The surface that the starting nanobody covers lies in the C-terminal part of its target, small ribosomal subunit protein bS16 from Bdellovibrionota. It is made of helices, strand segments and loops, with aliphatic side chains set among lysines and glutamines. Structures and outcomes alike are computed, so every statement about binding is a prediction drawn from a modeled interface.

Target sequence: MAVSIRLSRQGAKKHPQYLIVAVDSQSKRDGEYLEKLGHYYPKAKTQAEKIEINAEALKAWQAKGAQLSQTVGQLVKTLAK

Starting nanobody sequence: QVQLVESGGGLVQAGGSLRLSCAASGRTDSILAEGWFRQAPGKEREFVAVVLSINGDTDYAHSVKGRFTISRDNAKNTVYLQMNSLKPEDTAVYYCAVLMPDRSGRLRWYWGQGTQVTVSS

Predicted structure:
């Protein structure tokens, strides 16, 4: 089983937000995930407030070989600039 | 938490090359990205290069693209910056940095102490 860490859409029309989730990378359904890892708040005022993530859960999934999806990867790149 | 040790800085003539190294230790398995930033005297710290932990994707500041290469050795938890065709305007303190969550889950950059690179004409 290949696990990826992806964004899952949530929130109201005016206040978009996303869950950061661990999923089976072959899963075809956005609403199914193995574990909720955190949140992405695109409207947050500072870059540090945009992403909130469970460090222990992230560490556990990465130790099992989980990888960030391209979408999460692009978000991380944006935070670096 | 995480410790970063930079090495490889120094004095070099314009057109020369240097390779910077940054060894990471401690809480390294949650690292999402590793990068290099630099700060010249009287200027703000600026982005130089980043590599993502999941797939090796890289990105560069426009001013260094084609001259600098970032790479990572996963087995050693070490990131490198190969700097070729150096120019006097590359003179700065270079900082290694890692992007990872703090205890509250917020992503933070964690910084090394910096290494001086000086490029003479």
């Amino acid at each position: 089983m290949a696990v990826s860490i992806r964004l899952s859409r949530q929130g109201a029309k005016k206040h978009p937000q996303y869950l950061i989730v661990a999923v089976d990378s072959q899963s075809k359904r956005d609403g199914e995930y193995l574990e909720k890892l955190g949140h992405y708040y695109p409207k947050a005022k500072t870059q540090a407030e945009k992403i909130e993530i469970n460090a222990e859960a992230l560490k556990a999934w990465q130790a099992k070989g989980a990888q960030l999806s391209q979408t999460v990867g692009q978000l991380v790149k944006t935070l670096a600039k | 938490q995480v410790q970063l040790v930079e090495s490889g800085g120094g004095l070099v003539q314009a057109g020369g090359s240097l390779r910077l190294s940054c060894a990471a230790s401690g809480r390294t398995d949650s690292i999402l990205a590793e990068g290099w930033f630099r700060q010249a005297p009287g200027k703000e710290r600026e982005f130089v290069a980043v590599v993502l932990s999941i797939n090796g994707d890289t990105d560069y500041a426009h001013s260094v693209k084609g001259r600098f290469t970032i790479s990572r050795d996963n087995a050693k938890n070490t990131v490198y910056l190969q700097m070729n065709s150096l120019k006097p305007e590359d003179t700065a303190v270079y900082y290694c940095a890692v992007l990872m969550p703090d205890r509250s889950g917020r992503l933070r950059w964690y910084w090394g102490q910096g290494t001086q690179v000086t490029v003479s004409s």

Residues are numbered sequentially along each chain, without an antibody numbering scheme. At the outset, the binder's CDR1 lies against target Leu58 and Lys59, while CDR2 reaches from Gln67 and Leu68 to the C-terminal residues. CDR3 covers target Ile51, Ile53, Ala55 and Leu58 and also meets Ala80. Each mutant is made from, and compared with, the best design so far, called the baseline.

## Mutant L52F

L52F is expected to weaken the complex with the target. In the baseline, Leu52 of CDR2 rests on a target helix at Gly73, Val76 and Lys77. With phenylalanine, the binder can no longer be placed reliably. Leucine probably fits the shallow space over the glycine better than a rigid ring does, and it is retained.

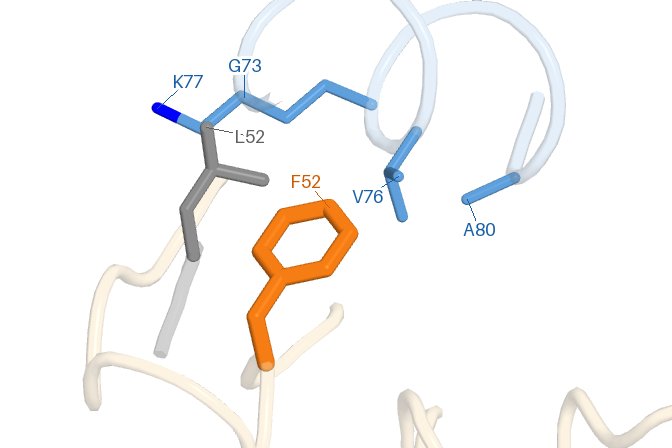
L52F beside target Gly73, Val76, Lys77 and Ala80, with the old side chain in gray, the new one in orange and target residues in blue. In every panel, a dashed line is a polar contact in that particular model; the discussion ignores those that don't recur across predictions.

## Mutant V50M+D57L+D102G+L107Y

For V50M+D57L+D102G+L107Y, the predicted change in binding is a large decrease. Beforehand, Val50 and Asp57 of CDR2 contact target Ala80 and Lys77, respectively. In CDR3, Leu107 meets target Ile51, and Asp102 has no lasting partner. The mutant yields no dependable binding geometry. Removing a negative charge beside a lysine or enlarging the packed side chains could be responsible, but no substitution is tested separately. All are discarded.

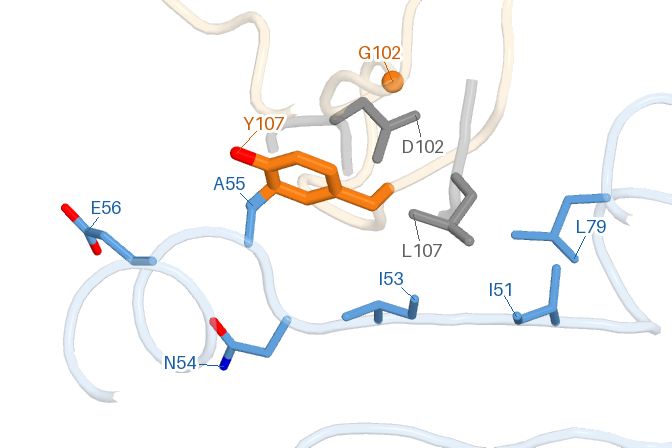
L107Y and D102G, with target Ile51, Ile53, Asn54, Ala55, Glu56 and Leu79.

## Mutant R106N

The modeled effect of R106N on binding, judged against the baseline, is a reduction. Arg106 of CDR3 only grazes target Ala48, Glu49, Ile51 and Ile53, yet with asparagine the binder's placement becomes uncertain. Attraction between arginine and the glutamate may help in this background, although such faint contacts explain little. The baseline stands.

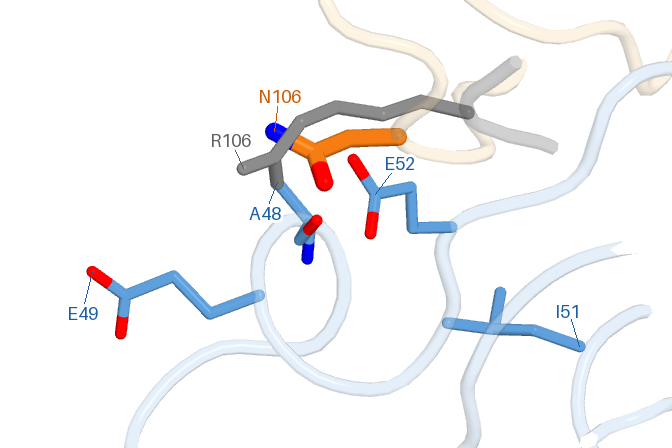
R106N near target Ala48, Glu49, Ile51 and Glu52.

## Mutant L32I

With L32I, the predicted hold of the binder on the target is essentially unchanged. Leu32 of CDR1 lies against target Leu58, whereas isoleucine meets Ala55, and binder Asp29 gains a backbone hydrogen bond to target Lys59. An aliphatic residue of the same size apparently trades one nonpolar contact for a comparable one. Leucine stays.

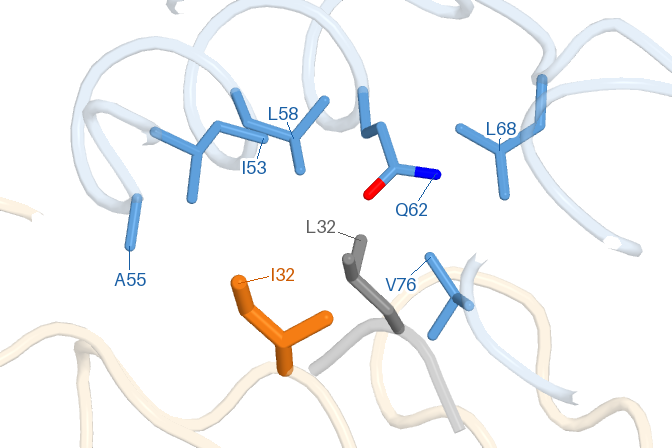
L32I among target Ile53, Ala55, Leu58, Gln62, Leu68 and Val76.

## Mutant I54S

I54S is expected to strengthen the complex. Ile54 of CDR2 presses against the target loop at Gln67 and Leu68. Serine keeps the contact with Gln67 and forms a hydrogen bond to the backbone of Leu68. A loop with accessible polar backbone groups plausibly suits a small hydroxyl side chain better than a branched hydrocarbon. This mutant becomes the baseline.

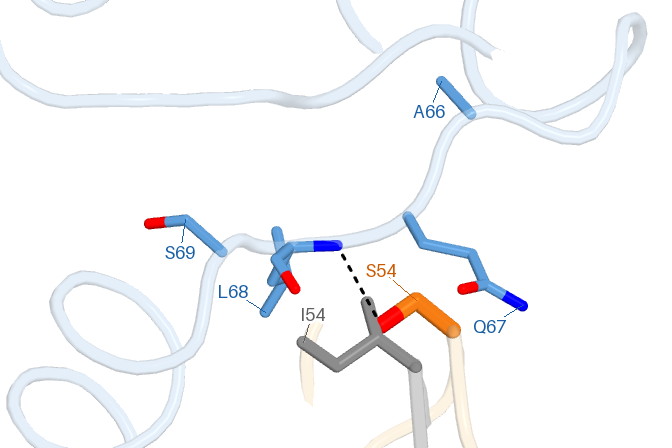
I54S alongside target Ala66, Gln67, Leu68 and Ser69.

## Mutant S54T

For S54T, the computed change in binding is negligible. Threonine contacts target Gln62 and Gln67 but lacks serine's hydrogen bond to Leu68, and binder Leu32 loses contact with target Leu68 and Val76. Since these losses carry no evident cost, small size and polarity may matter more at position 54 than that particular bond. Serine is kept.

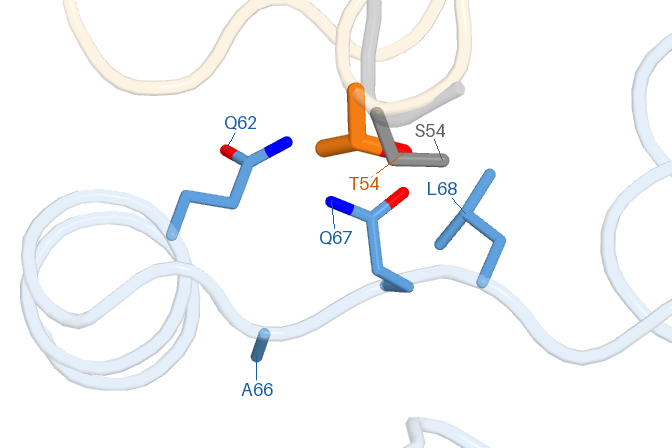
S54T with target Gln62, Ala66, Gln67 and Leu68.

## Mutant I31T

The predicted effect of I31T on binding is an improvement. Residue 31 of CDR1 makes the same backbone hydrogen bond to target Gln62 before and after, so the contacts do not explain the gain. Threonine preserves the branched shape while being more polar, which might suit a side chain facing solvent. I31T joins I54S in the baseline.

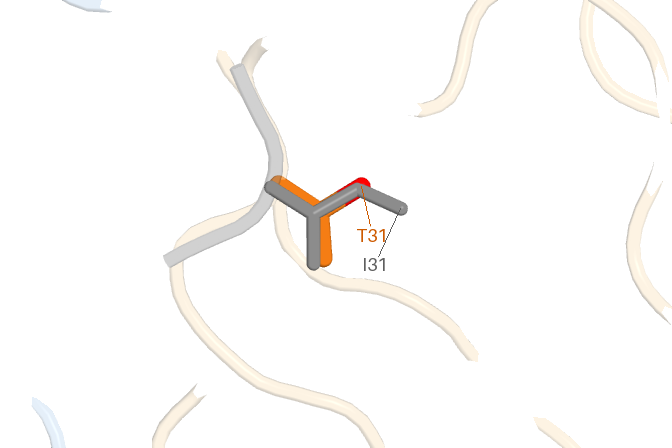
I31T, with no target residue close enough to be drawn.

## Mutant P101S

With P101S, the modeled hold on the target loosens greatly. Pro101 of CDR3 sits on a nonpolar patch formed by target Ile53, Ala55 and Leu58. Serine keeps Ala55 and hydrogen-bonds to the backbone of Ile53, but gives up the packing against Ile53 and Leu58. Binder Ser54 also gains contact with target Leu68. These additions apparently cannot replace proline's compact hydrophobic ring, or perhaps its restraint on the loop, so proline remains.

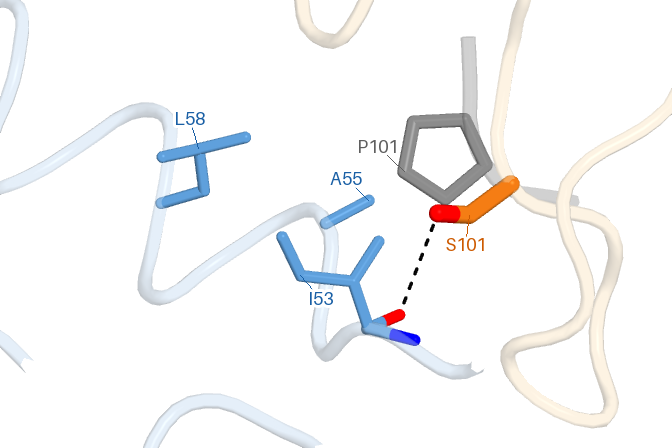
P101S over target Ile53, Ala55 and Leu58.

## Mutant L32F

L32F is expected to weaken the complex. In the current baseline, Leu32 contacts target Leu58, Leu68 and Val76. Phenylalanine keeps these and adds Ile53, while binder Ser54 gains contact with target Leu68. However, binder Thr31 loses its backbone hydrogen bond to Gln62, and Pro101 loses contact with Leu58. Given that isoleucine is tolerated, the likely problem is bulk, with the ring displacing its neighbors. The substitution is dropped.

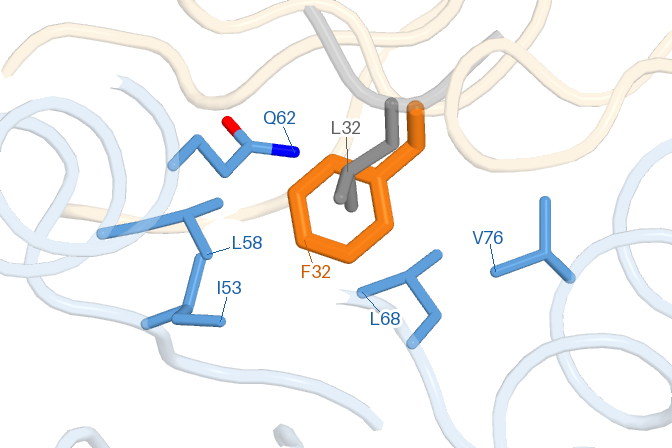
L32F among target Ile53, Leu58, Gln62, Leu68 and Val76.

## Mutant S54L

For S54L, the predicted change in binding is a decrease. In this baseline's model, Ser54 only brushes target Gln67 and Leu68. Leucine lies firmly against Gln62 and Leu68, but binder Leu32 loses its own contact with Leu68. Both leucine and isoleucine now trail serine, while threonine matches it, suggesting that this site prefers a small polar residue to added hydrophobic contact. Serine stays.

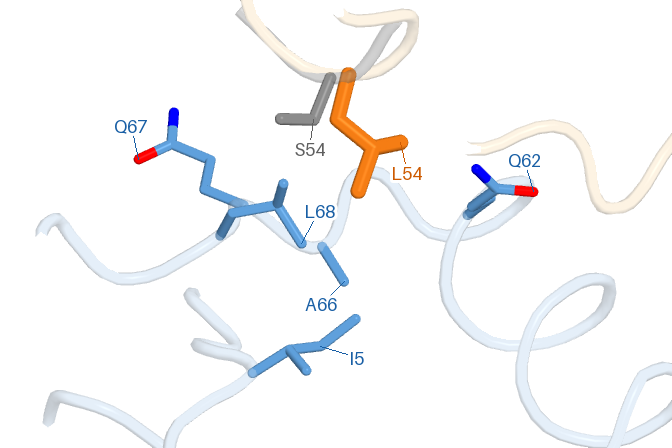
S54L with target Ile5, Gln62, Ala66, Gln67 and Leu68.

## Mutant P101W

The computed effect of P101W on binding is a large reduction. Where proline fits against target Ile53, Ala55 and Leu58, tryptophan leaves the complex without a trustworthy arrangement. With both a small polar residue and a large aromatic one faring badly, the position seems to depend on proline's size and backbone geometry as well as its nonpolar character. The baseline is unchanged.

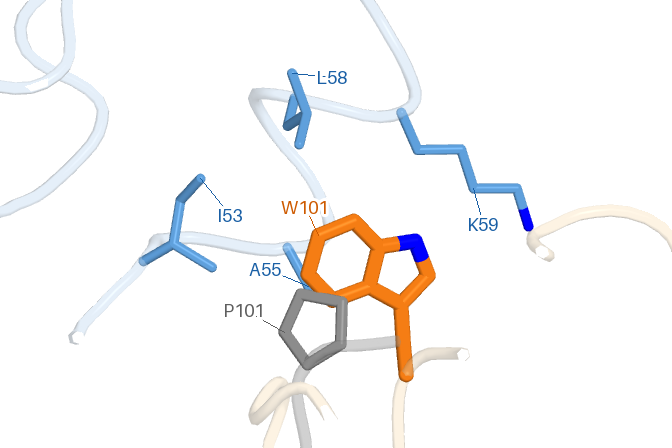
P101W next to target Ile53, Ala55, Leu58 and Lys59.

## Mutant L99F

With L99F, the predicted hold on the target tightens. Leu99 of CDR3 scarcely reaches target Val76, whereas phenylalanine lies against Val76, Leu79 and Ala80. Binder Asp29 gains a backbone hydrogen bond to target Gln62, and Trp109 bonds to the backbone of Ala80, although Val50 loses contact with that alanine. The ring probably fills space left vacant beside the helix, unlike at positions 32 and 52, where leucine is already in good contact. L99F is carried forward.

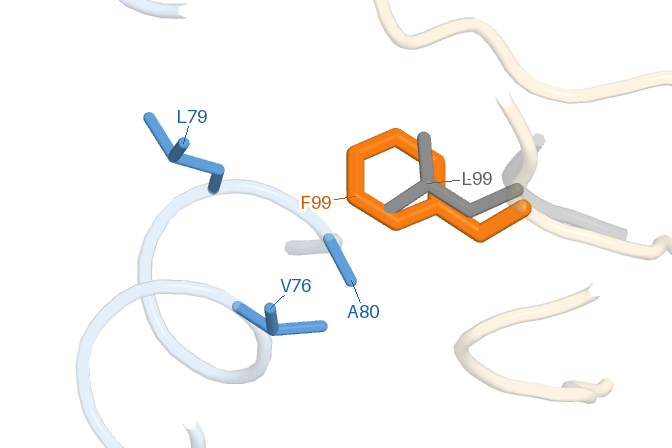
L99F against target Val76, Leu79 and Ala80.

## Mutant R106K

R106K is expected to leave the complex much as it is. Arginine lightly touches target Ala48, Glu49 and Ile51, and lysine stays similarly marginal, near Ala48 and Ile51. Either long, positively charged side chain seems acceptable at this edge of the interface. Arginine remains in the baseline.

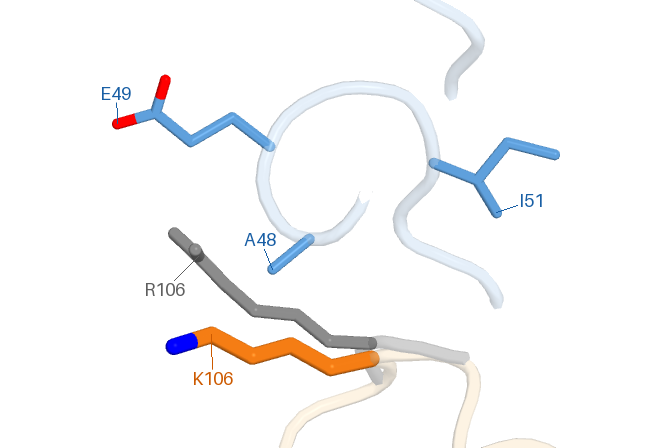
R106K near target Ala48, Glu49 and Ile51.

## Mutant S104T

For S104T, no appreciable change in binding is predicted. Serine and threonine at this CDR3 position both make only glancing contact with target Glu52, so the added methyl group presumably finds little to engage or obstruct. It is not adopted.

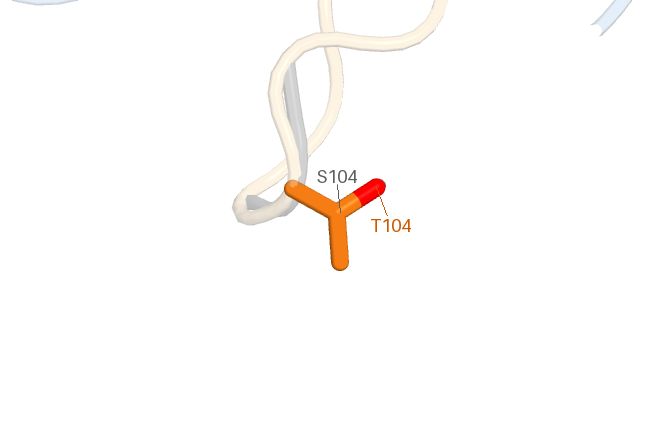
S104T, for which no target residue lies near enough to be shown.

## Mutant W109H

The modeled effect of W109H on binding is an improvement. Like tryptophan, histidine at this CDR3 position rests on target Ala80 and hydrogen-bonds to its backbone. In addition, framework Phe37 now contacts the target's terminal Lys81. The smaller ring retains a hydrogen-bonding nitrogen and may let the end of the target chain settle closer to the framework. W109H enters the baseline.

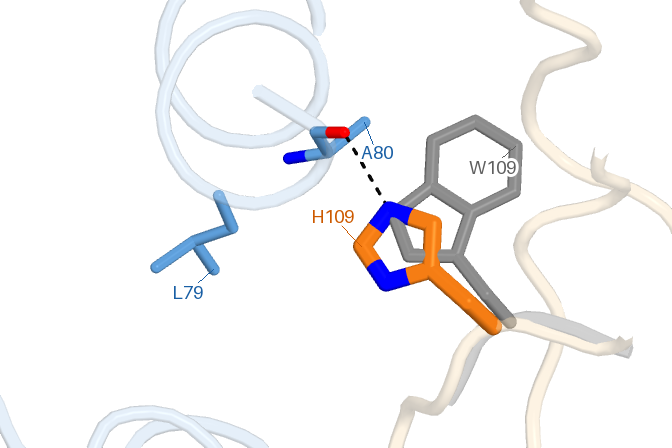
W109H beside target Leu79 and Ala80.

## Mutant N55G

With N55G, the predicted hold on the target stays about the same. Asparagine and glycine at this CDR2 position both skim target Gln67, and in the mutant binder Ser54 regains its hydrogen bond to the backbone of Leu68. The asparagine side chain appears dispensable, but with no clear advantage the baseline stands.

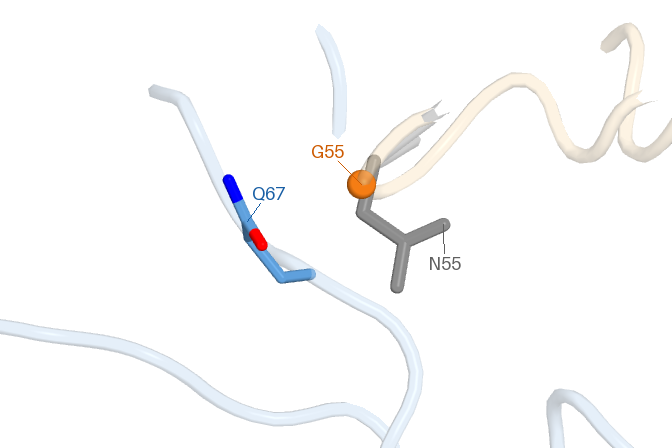
N55G next to target Gln67.

## Mutant R27K+N55G+R103S+R106N

R27K+N55G+R103S+R106N is expected to strengthen the complex. In CDR1, Lys27 loses arginine's faint contact with target Ala55. In CDR3, residue 103 has no persistent partner before or after, and Asn106 grazes only Ala48, where arginine also brushes Glu49 and Ile51. The clearest change is in CDR2: Gly55 makes a backbone hydrogen bond to target Gln67, while Ser54 bonds to Gln67 and to the backbone of Leu68, against which it also packs.

Closer pairing with this loop may underlie the gain, but no single substitution can be credited. N55G alone is neutral, and R106N alone is unfavorable in the starting design, which suggests that their effects depend on context. All four are carried forward.

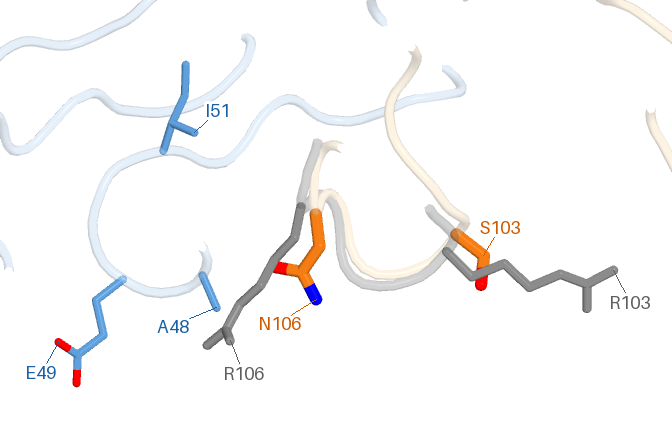
R106N and R103S, with target Ala48, Glu49 and Ile51.

## The resulting design and the target's preferences

The best design overall is R27K+I31T+I54S+N55G+L99F+R103S+R106N+W109H. It is predicted to bind far better than the starting nanobody, and its interface is modeled with confidence.

Final nanobody sequence: QVQLVESGGGLVQAGGSLRLSCAASGKTDSTLAEGWFRQAPGKEREFVAVVLSSGGDTDYAHSVKGRFTISRDNAKNTVYLQMNSLKPEDTAVYYCAVFMPDSSGNLRHYWGQGTQVTVSS

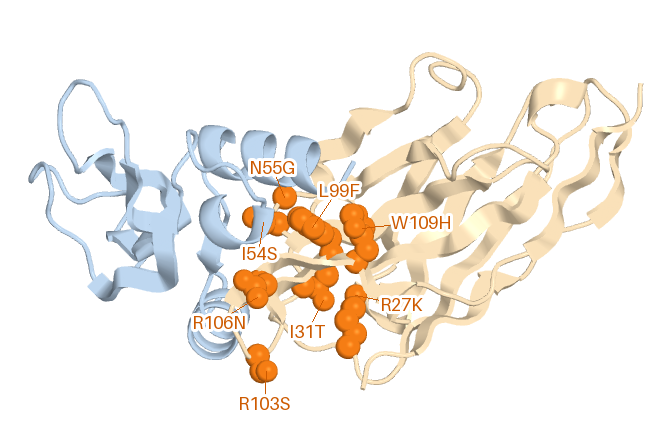
The whole final complex, with the target in pale blue, the binder in pale orange and side chains that differ from the start as orange spheres.

The predictions favor a closely fitted nonpolar core. Binder Pro101 covers target Ile53, Ala55 and Leu58, and a medium aliphatic residue at position 32 lies beside it. Leu52 and Phe99 together cover the helix bearing Val76, with position 99 the place where a larger ring helps.

Around this core, the models favor a small polar residue at binder position 54 facing target Gln67 and Leu68, threonine over isoleucine at 31, and histidine over tryptophan at 109 beside Ala80. The final model also has salt bridges from binder Asp57 to target Lys77 and from Asp59 to Lys81, a backbone pairing of Gly105 with Ile53, and Leu107 against Ile51 and Ile53, though none of these is tested in isolation. Positions 104 and 106 tolerate conservative changes.

The predictions argue against phenylalanine at binder positions 32 and 52, larger hydrophobic residues at 54 and, most strongly among the single substitutions, replacing Pro101.